Single mutations in a nanobody designed against DicA

The target is the transcriptional repressor DicA. The site addressed by the nanobody (VHH) is formed by helices and their adjoining loops. All effects on binding described here, like the structures behind them, are predicted by computation and have not been measured.

Target sequence: MDAIDRLFALVDEKYREQKDFAAEIGVSPSKVSQWKKRTSMSYTKYLPQIAAALGTTAEYILTGKEEKSPAPEGAGLTQEFARIFDQLSPQAQNEIIAEMLKRRRQEP

Starting nanobody: EVQLVESGGGLVQAGGSLRLSCAASGRTDDFVFVGWFRQAPGKERTFVARIRWKSGLTYYADSVKGRFTISRDNAKNTVYLQMNSLKPEDTAIYYCAAMERGSPGLDYKYWGQGTQVTVSS

Predicted structure:
């Protein structure tokens, strides 16, 4: 299994059509087709966008080795909330948790 | 309809361990990722770990690497988060989420209600 095999296994897993993958990474569908046929190696120029879209790493695509990478999403106020939350009574903590769950259920 | 239900949260002393479970019901054939996210009050929800549904490949946030392990029981539609060496900064509501095929970006479509993890010093 080479890099192209790994790439398209992940594409086929996530996308219903290759054109949707092409649109997400900002290339033409014909360019993706050329990668699949191995008539162009230009996918290497797009590896950051490809890895991001597929939820993987360039290292996994190129080598097949598993990669444990940080994915820092939504960092910011986590430390401060935890500090404040821990200072609250159990009763207040439960009220905050209940309100958070209520608002989550109301999100589209 | 897909539903995700978390369990296993609670109060634990620093250095302790907890195991979270996420039970998926409904059709899971189109899942791409199942993952754990956490949200401390007043903070944005942050990524913790995810497992690629078919292959079992795992991905971790730096802050939990080496301490947390995500896994899946192949015989069940259940994903686990083993949390070892817990720290007060791990205190949060932990959410299970699933991404289905065809989702744009890394957008998770299904979310559980969350389970509270509180780590005392």
């Amino acid at each position: 299994m080479d890099a192209i095999d790994r790439l398209f296994a992940l594409v086929d897993e996530k996308y219903r059509e290759q054109k949707d993958f092409a649109a997400e990474i900002g290339v033409s569908p014909s360019k993706v087709s050329q990668w699949k046929k191995r008539t162009s190696m230009s996918y290497t120029k797009y590896l950051p966008q490809i890895a991001a879209a597929l939820g993987t790493t360039a290292e996994y695509i190129l080598t097949g080795k598993e990669e444990k990478s940080p994915a820092p999403e939504g960092a910011g106020l986590t430390q401060e909330f935890a500090r404040i939350f821990d200072q609250l009574s159990p009763q207040a903590q439960n009220e905050i948790i209940a309100e958070m769950l209520k608002r989550r259920r109301q999100e589209p | 309809e897909v539903q995700l239900v978390e369990s296993g949260g609670g109060l634990v002393q620093a250095g302790g361990s907890l195991r979270l479970s996420c039970a998926a019901s409904g059709r899971t054939d189109d899942f791409v990722f199942v993952g754990w996210f956490r949200q401390a009050p007043g903070k944005e929800r942050t990524f913790v770990a995810r497992i690629r549904w078919k292959s079992g490949l795992t991905y971790y946030a730096d802050s939990v690497k080496g301490r947390f392990t995500i896994s899946r029981d192949n015989a069940k539609n259940t994903v686990y988060l083993q949390m070892n060496s817990l720290k007060p900064e791990d205190t949060a509501i932990y959410y299970c989420a699933a991404m289905e095929r065809g989702s744009p970006g890394l957008d998770y479509k299904y979310w559980g209600q969350g389970t509270q993890v509180t780590v005392s010093s």

Residues are numbered sequentially along each chain, not by an antibody scheme. The site includes a largely charged target segment from Leu10 to Arg16 and a helix end running into a loop from Ala52 to Thr56. Each mutant is made from, and compared with, the best design so far, called the parent.

Mutating Arg101 to Asp in the nanobody's CDR3 is predicted to destabilize the complex greatly. The arginine hydrogen-bonds to the backbone of target Asp12, Glu13 and Tyr15 and lies against Glu13 and Lys14. The mutant cannot be placed reliably on the target, but a short, acidic side chain is probably a poor substitute beside backbone carbonyls and acidic residues.

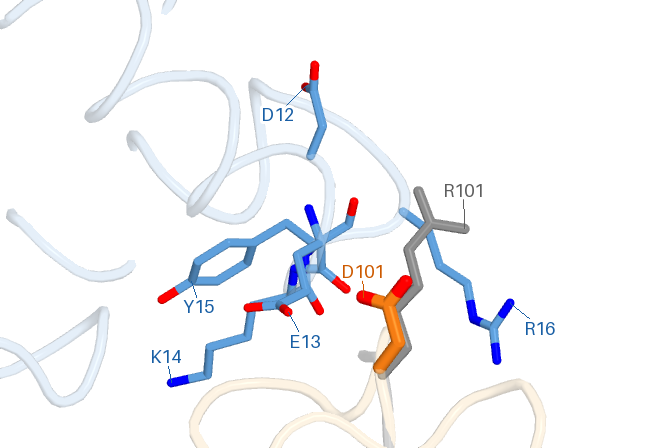
Arg101 to Asp, overlaid on the parent's pose near target Asp12 to Arg16, with the old side chain gray, the new one orange and target residues blue. These views use one predicted model apiece and draw its polar contacts as dashes; only those that persist from model to model count as bonds in the text.

Gly105 to Ser, also in CDR3, leaves computed binding about level, and the parent stays. Backbone hydrogen bonds to target Lys14 and Glu24 persist, while a shift in pose removes packing against target Gly55, Thr56 and Glu73. A small side chain appears to be tolerated here.

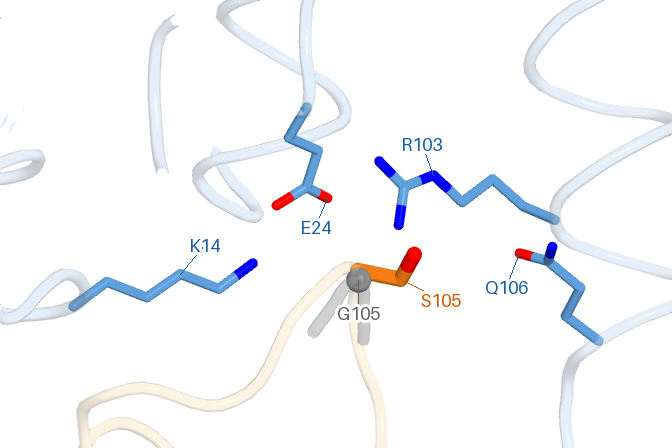
Gly105 to Ser, with the parent overlaid on the new pose, near target Lys14 and Glu24.

With Met99 to Leu in CDR3, the modelled interface improves, and this mutant becomes the parent. Either residue only grazes target Lys14. The nanobody moves, its Ser103 gaining a backbone hydrogen bond to Lys14 as its Phe47 leaves target Glu73. The benefit may be indirect, through the way the branched leucine sets the loop.

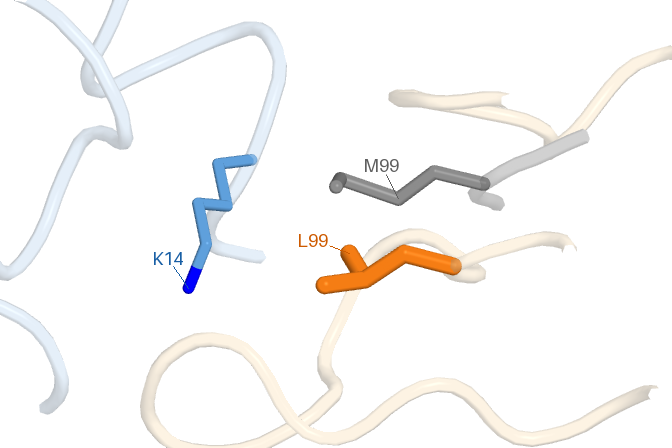
Met99 to Leu beside target Lys14.

Computed binding goes down on changing Leu106 to Asn in CDR3. Leucine rests on target Gly55, whereas asparagine hydrogen-bonds to target Lys14 and the Ala52 backbone. The altered pose adds framework packing against target Gly74 and Ala75, but breaks the bond from nanobody Ser103 to Lys14. The new contacts apparently do not repay these losses.

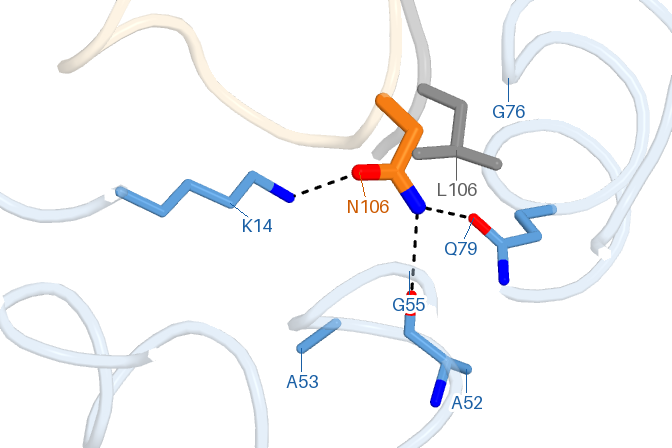
Leu106 to Asn, with the parent overlaid on the new pose, near target Lys14, Ala52, Ala53 and Gly55.

Leu106 to Asp is also predicted to destabilize the complex. Aspartate forms a salt bridge with target Lys14, but the pose shifts, and again the leucine's packing and the nanobody's Ser103 bond disappear. An ion pair may not cover the cost of stripping water from a carboxylate here.

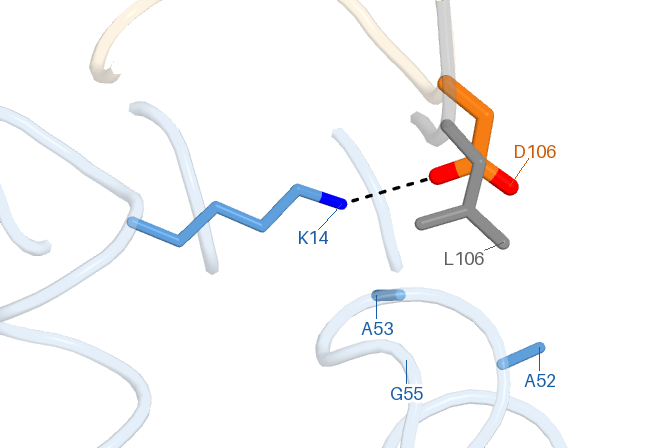
Leu106 to Asp near target Lys14, Ala52, Ala53 and Gly55.

Leu106 to Tyr raises computed binding and is carried forward with Leu99. Tyrosine hydrogen-bonds to the backbone of target Ala52 and Gly55. In the adjusted pose, nanobody Arg52 gains packing against target Glu13, and Arg101 against target Tyr15, while nanobody Arg50 and Leu57 lose contacts with target Gly55 and Tyr60, respectively. The ring plausibly keeps leucine's bulk while delivering a hydroxyl to the helix end, where backbone groups lack their usual helical partners.

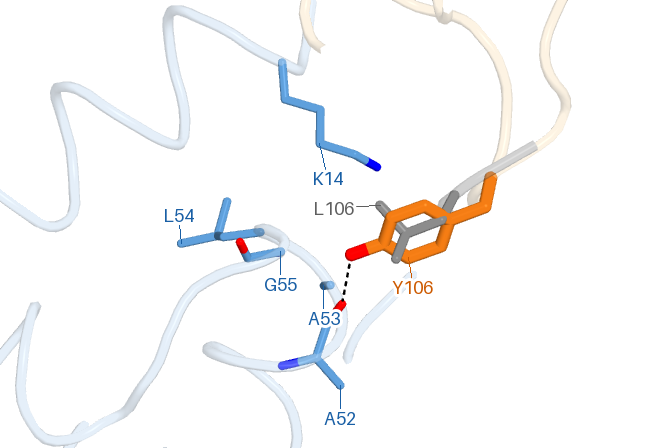
Leu106 to Tyr near target Lys14 and Ala52 to Gly55.

With Val32 to Tyr in CDR1, the modelled interface deteriorates sharply. Tyrosine keeps valine's packing against target Glu13 and Lys14, and adds packing and a backbone hydrogen bond at target Leu54. However, nanobody Arg52 trades its salt bridge with target Glu13 for one with Glu67, and nanobody Tyr106 loses its bond to target Gly55. The large ring seems to gain its contacts at its neighbours' expense.

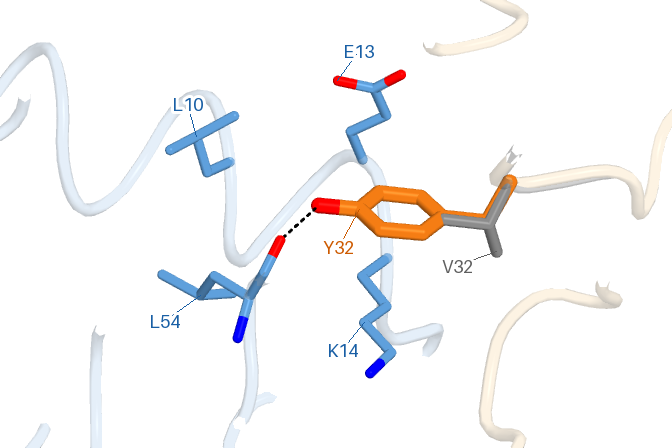
Val32 to Tyr, with the parent overlaid on the new pose, near target Leu10, Glu13, Lys14 and Leu54.

Arg101 to Trp lowers computed binding markedly. Tryptophan removes a positive charge close to target Arg16, lies along target Glu13 to Arg16 and keeps the bond to the Asp12 backbone. Yet the Tyr15 backbone bond is lost, as is the salt bridge from nanobody Asp30 to Arg16. Arginine's ability to donate several hydrogen bonds probably outweighs the nearby like charge.

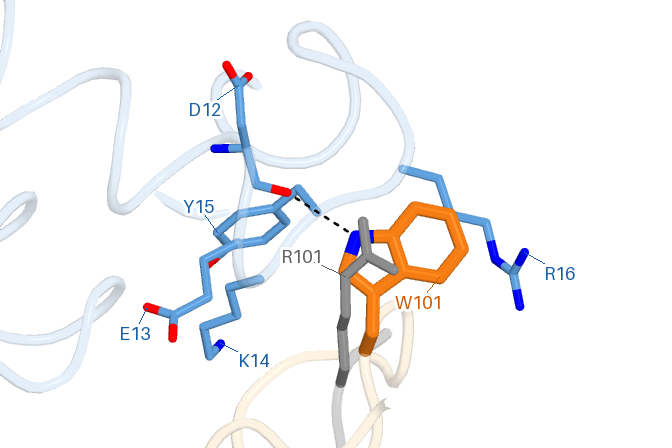
Arg101 to Trp beside target Asp12 to Arg16.

Arg52 to Tyr in CDR2 is predicted to destabilize the complex. Tyrosine still contacts target Leu10 and Glu13 and bonds to the Leu54 backbone, but gives up the Glu13 salt bridge and the Gly55 backbone bond. The pose changes, bringing nanobody Arg50 and Lys54 into contact while loosening Arg101. Arginine seems better suited to linking the charged segment with the helix end.

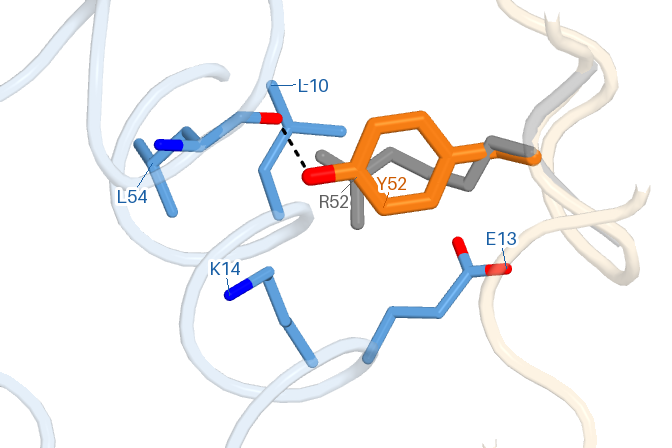
Arg52 to Tyr, with the parent overlaid on the new pose, near target Leu10, Glu13, Lys14 and Leu54.

For Gly105 to Gln, computed binding falls steeply. The backbone hydrogen bond to target Lys14 survives, and nanobody Arg50 gains packing against target Glu73, so the contacts do not explain the fall.

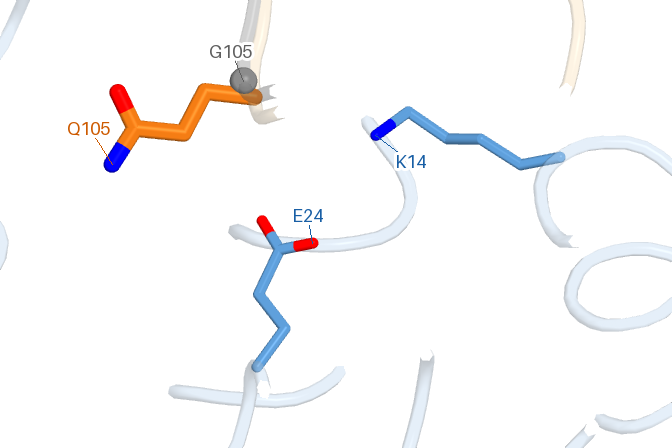
Gly105 to Gln, with the parent overlaid on the new pose, near target Lys14 and Glu24.

Tyr106 to His makes the modelled interface deteriorate greatly. Histidine bonds to the backbone of target Ala52 but not Gly55, which nanobody Arg50 picks up instead. The smaller ring may be too short to span the helix end.

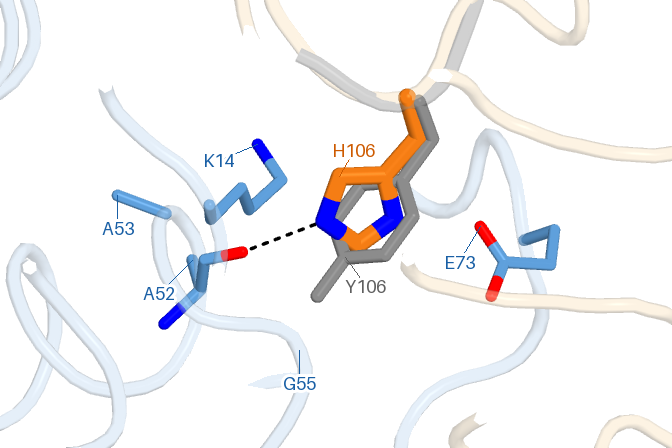
Tyr106 to His, with the parent overlaid on the new pose, near target Lys14, Ala52, Ala53 and Gly55.

Leu57 to Gly in CDR2 is predicted to stabilize the complex, and it joins Leu99 and Tyr106 in the parent. Leucine lies against target Glu66, while glycine only brushes Glu67. Elsewhere, nanobody Arg101 gains a backbone hydrogen bond to target Arg16. Removing a hydrophobic side chain from this acidic edge may let the main contacts settle more favorably.

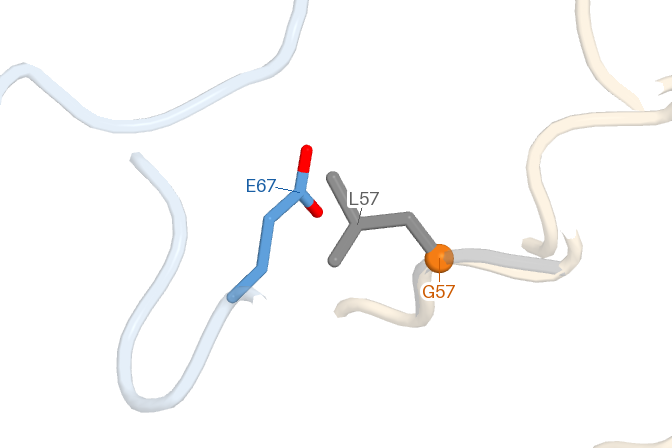
Leu57 to Gly, with the parent overlaid on the new pose, near target Glu67.

Changing Arg50 to Lys in CDR2 sends computed binding far down. In this parent the arginine makes only marginal contact with target Gly55, and lysine has no consistent partner on the target. Nanobody Tyr106 even gains a bond to the target Ala53 backbone. These contacts do not account for the loss, but positive charge alone appears insufficient.

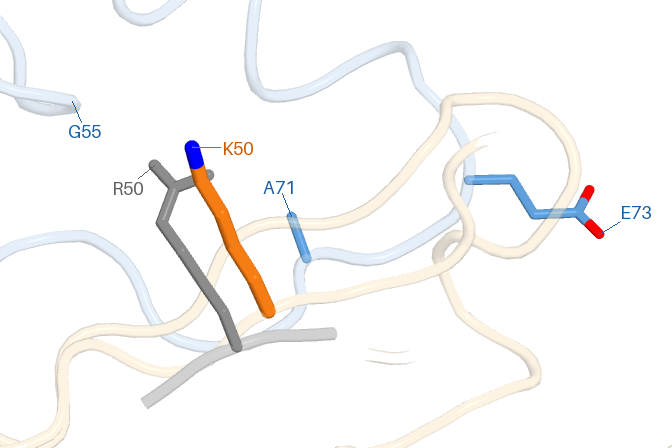
Arg50 to Lys near target Gly55, Ala71 and Glu73.

Phe33 to Gln in CDR1 is predicted to destabilize the complex severely. Phenylalanine covers target Gly55, and the mutant yields no dependable binding orientation. Glycine leaves its backbone exposed, which probably suits a flat ring better than a flexible, polar side chain.

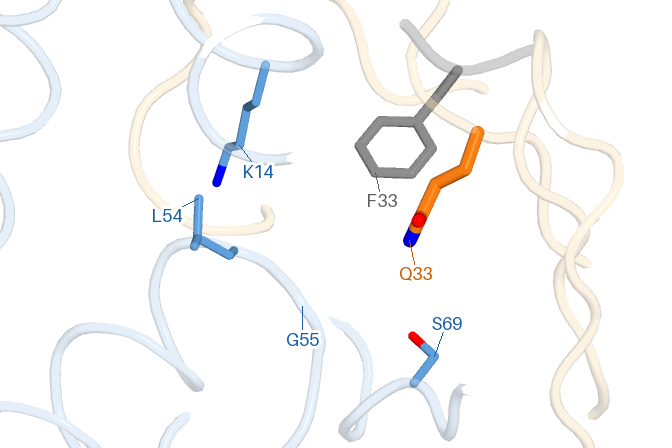
Phe33 to Gln near target Lys14, Leu54, Gly55 and Ser69.

With Gly105 to His, computed binding goes down. The backbone bond to target Lys14 remains, and the contacts offer no explanation. Taken with the serine and glutamine mutants, the result suggests that this part of the loop accommodates only small residues.

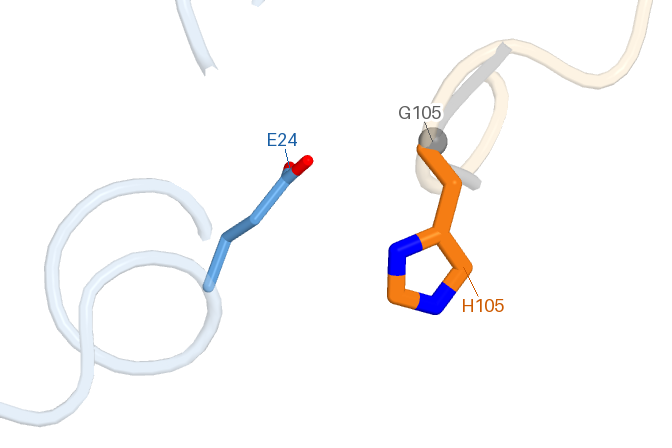
Gly105 to His, with the parent overlaid on the new pose, near target Glu24.

Val32 to Leu causes a large deterioration of the modelled interface. Valine sits against target Glu13 and Lys14, whereas the mutant's placement is too uncertain to assign contacts. Since tyrosine also fares poorly, the space probably calls for valine's compact shape, beyond hydrophobicity alone.

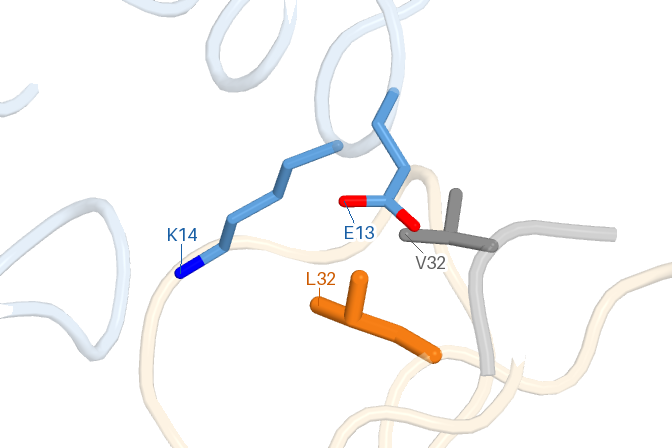
Val32 to Leu beside target Glu13 and Lys14.

Tyr106 to Val reduces computed binding strongly. In this parent, tyrosine leans on target Lys14 as well as bonding to the Ala52 and Gly55 backbone, which valine scarcely reaches. The shifted pose adds hydrogen bonds elsewhere, but nanobody Val32, Arg52 and Arg101 each lose contacts. The result fits a need for length at position 106.

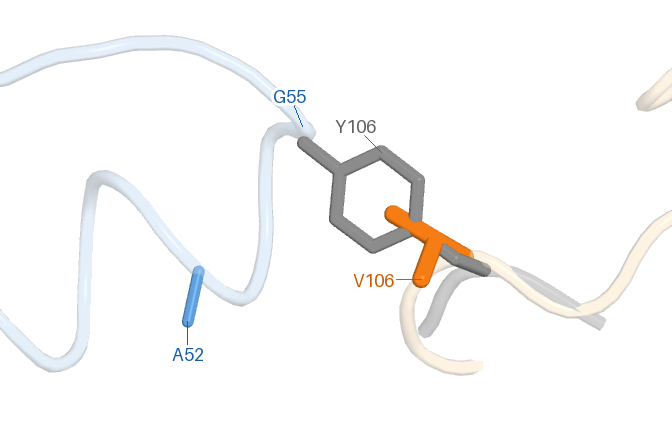
Tyr106 to Val, with the parent overlaid on the new pose, near target Ala52 and Gly55.

Leu99 to Met, which restores the starting residue, is predicted to destabilize the complex greatly. Contact with target Lys14 is slight either way and does not explain the result. The pose moves again, consistent with an indirect role for leucine in positioning CDR3.

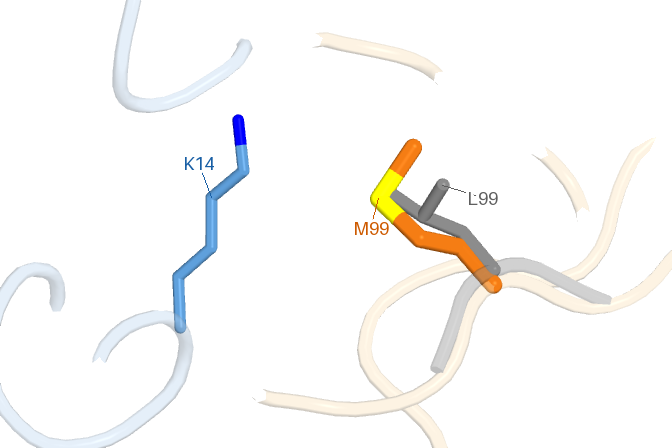
Leu99 to Met, with the parent overlaid on the new pose, beside target Lys14.

Tyr106 to His, now in the parent carrying Gly57, lowers computed binding, though less steeply than before. Histidine keeps the bond to the target Ala52 backbone but loses the Gly55 bond and the packing against Lys14. A new bond from nanobody Arg101 to the target Glu13 backbone apparently does not compensate, and Tyr106 stays.

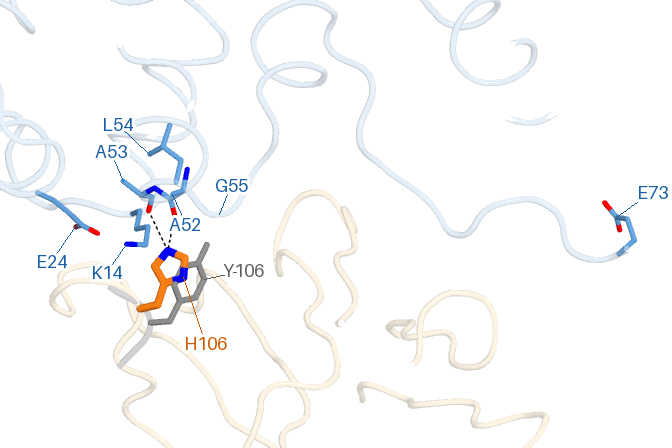
Tyr106 to His near target Lys14, Glu24 and Ala52 to Gly55.

The best design overall combines Met99 to Leu, Leu106 to Tyr and Leu57 to Gly. Its computed binding is far above that of the starting nanobody, and its interface is predicted with moderate confidence.

Final nanobody: EVQLVESGGGLVQAGGSLRLSCAASGRTDDFVFVGWFRQAPGKERTFVARIRWKSGGTYYADSVKGRFTISRDNAKNTVYLQMNSLKPEDTAIYYCAALERGSPGYDYKYWGQGTQVTVSS

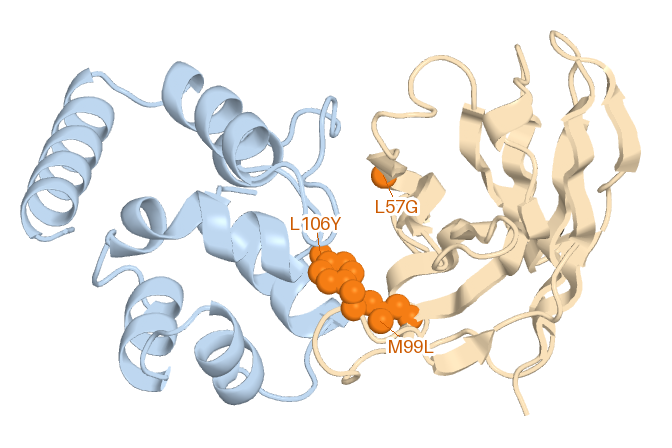
The final complex, with the target pale blue, the nanobody pale orange and side chains that differ from the start as orange spheres.

The predictions favor a binder that hydrogen-bonds to DicA's exposed backbone and packs around target Glu13 and Lys14. Long hydrogen-bond donors carry much of this interface. Nanobody Arg101 engages the backbone along target Asp12 to Arg16, nanobody Arg52 links target Glu13 with Leu54 and Gly55, and nanobody Tyr106 spans target Ala52 and Gly55. They are supported by a compact valine at binder position 32, an aromatic ring at 33 and a small residue at 105. Nanobody Asp30 and Gly102 also contact target Arg16 and Lys14, respectively, although no mutant tests them.

Among binder positions with little direct contact, the predictions favor leucine at 99, arginine at 50 and glycine at 57. They disfavor larger residues at 32 and bulky ones at 105, shorter side chains at 106, glutamine at 33, and the acidic or aromatic replacements tried for the interface arginines. A new salt bridge or extra packing does not by itself raise computed binding, particularly when it displaces contacts already in place.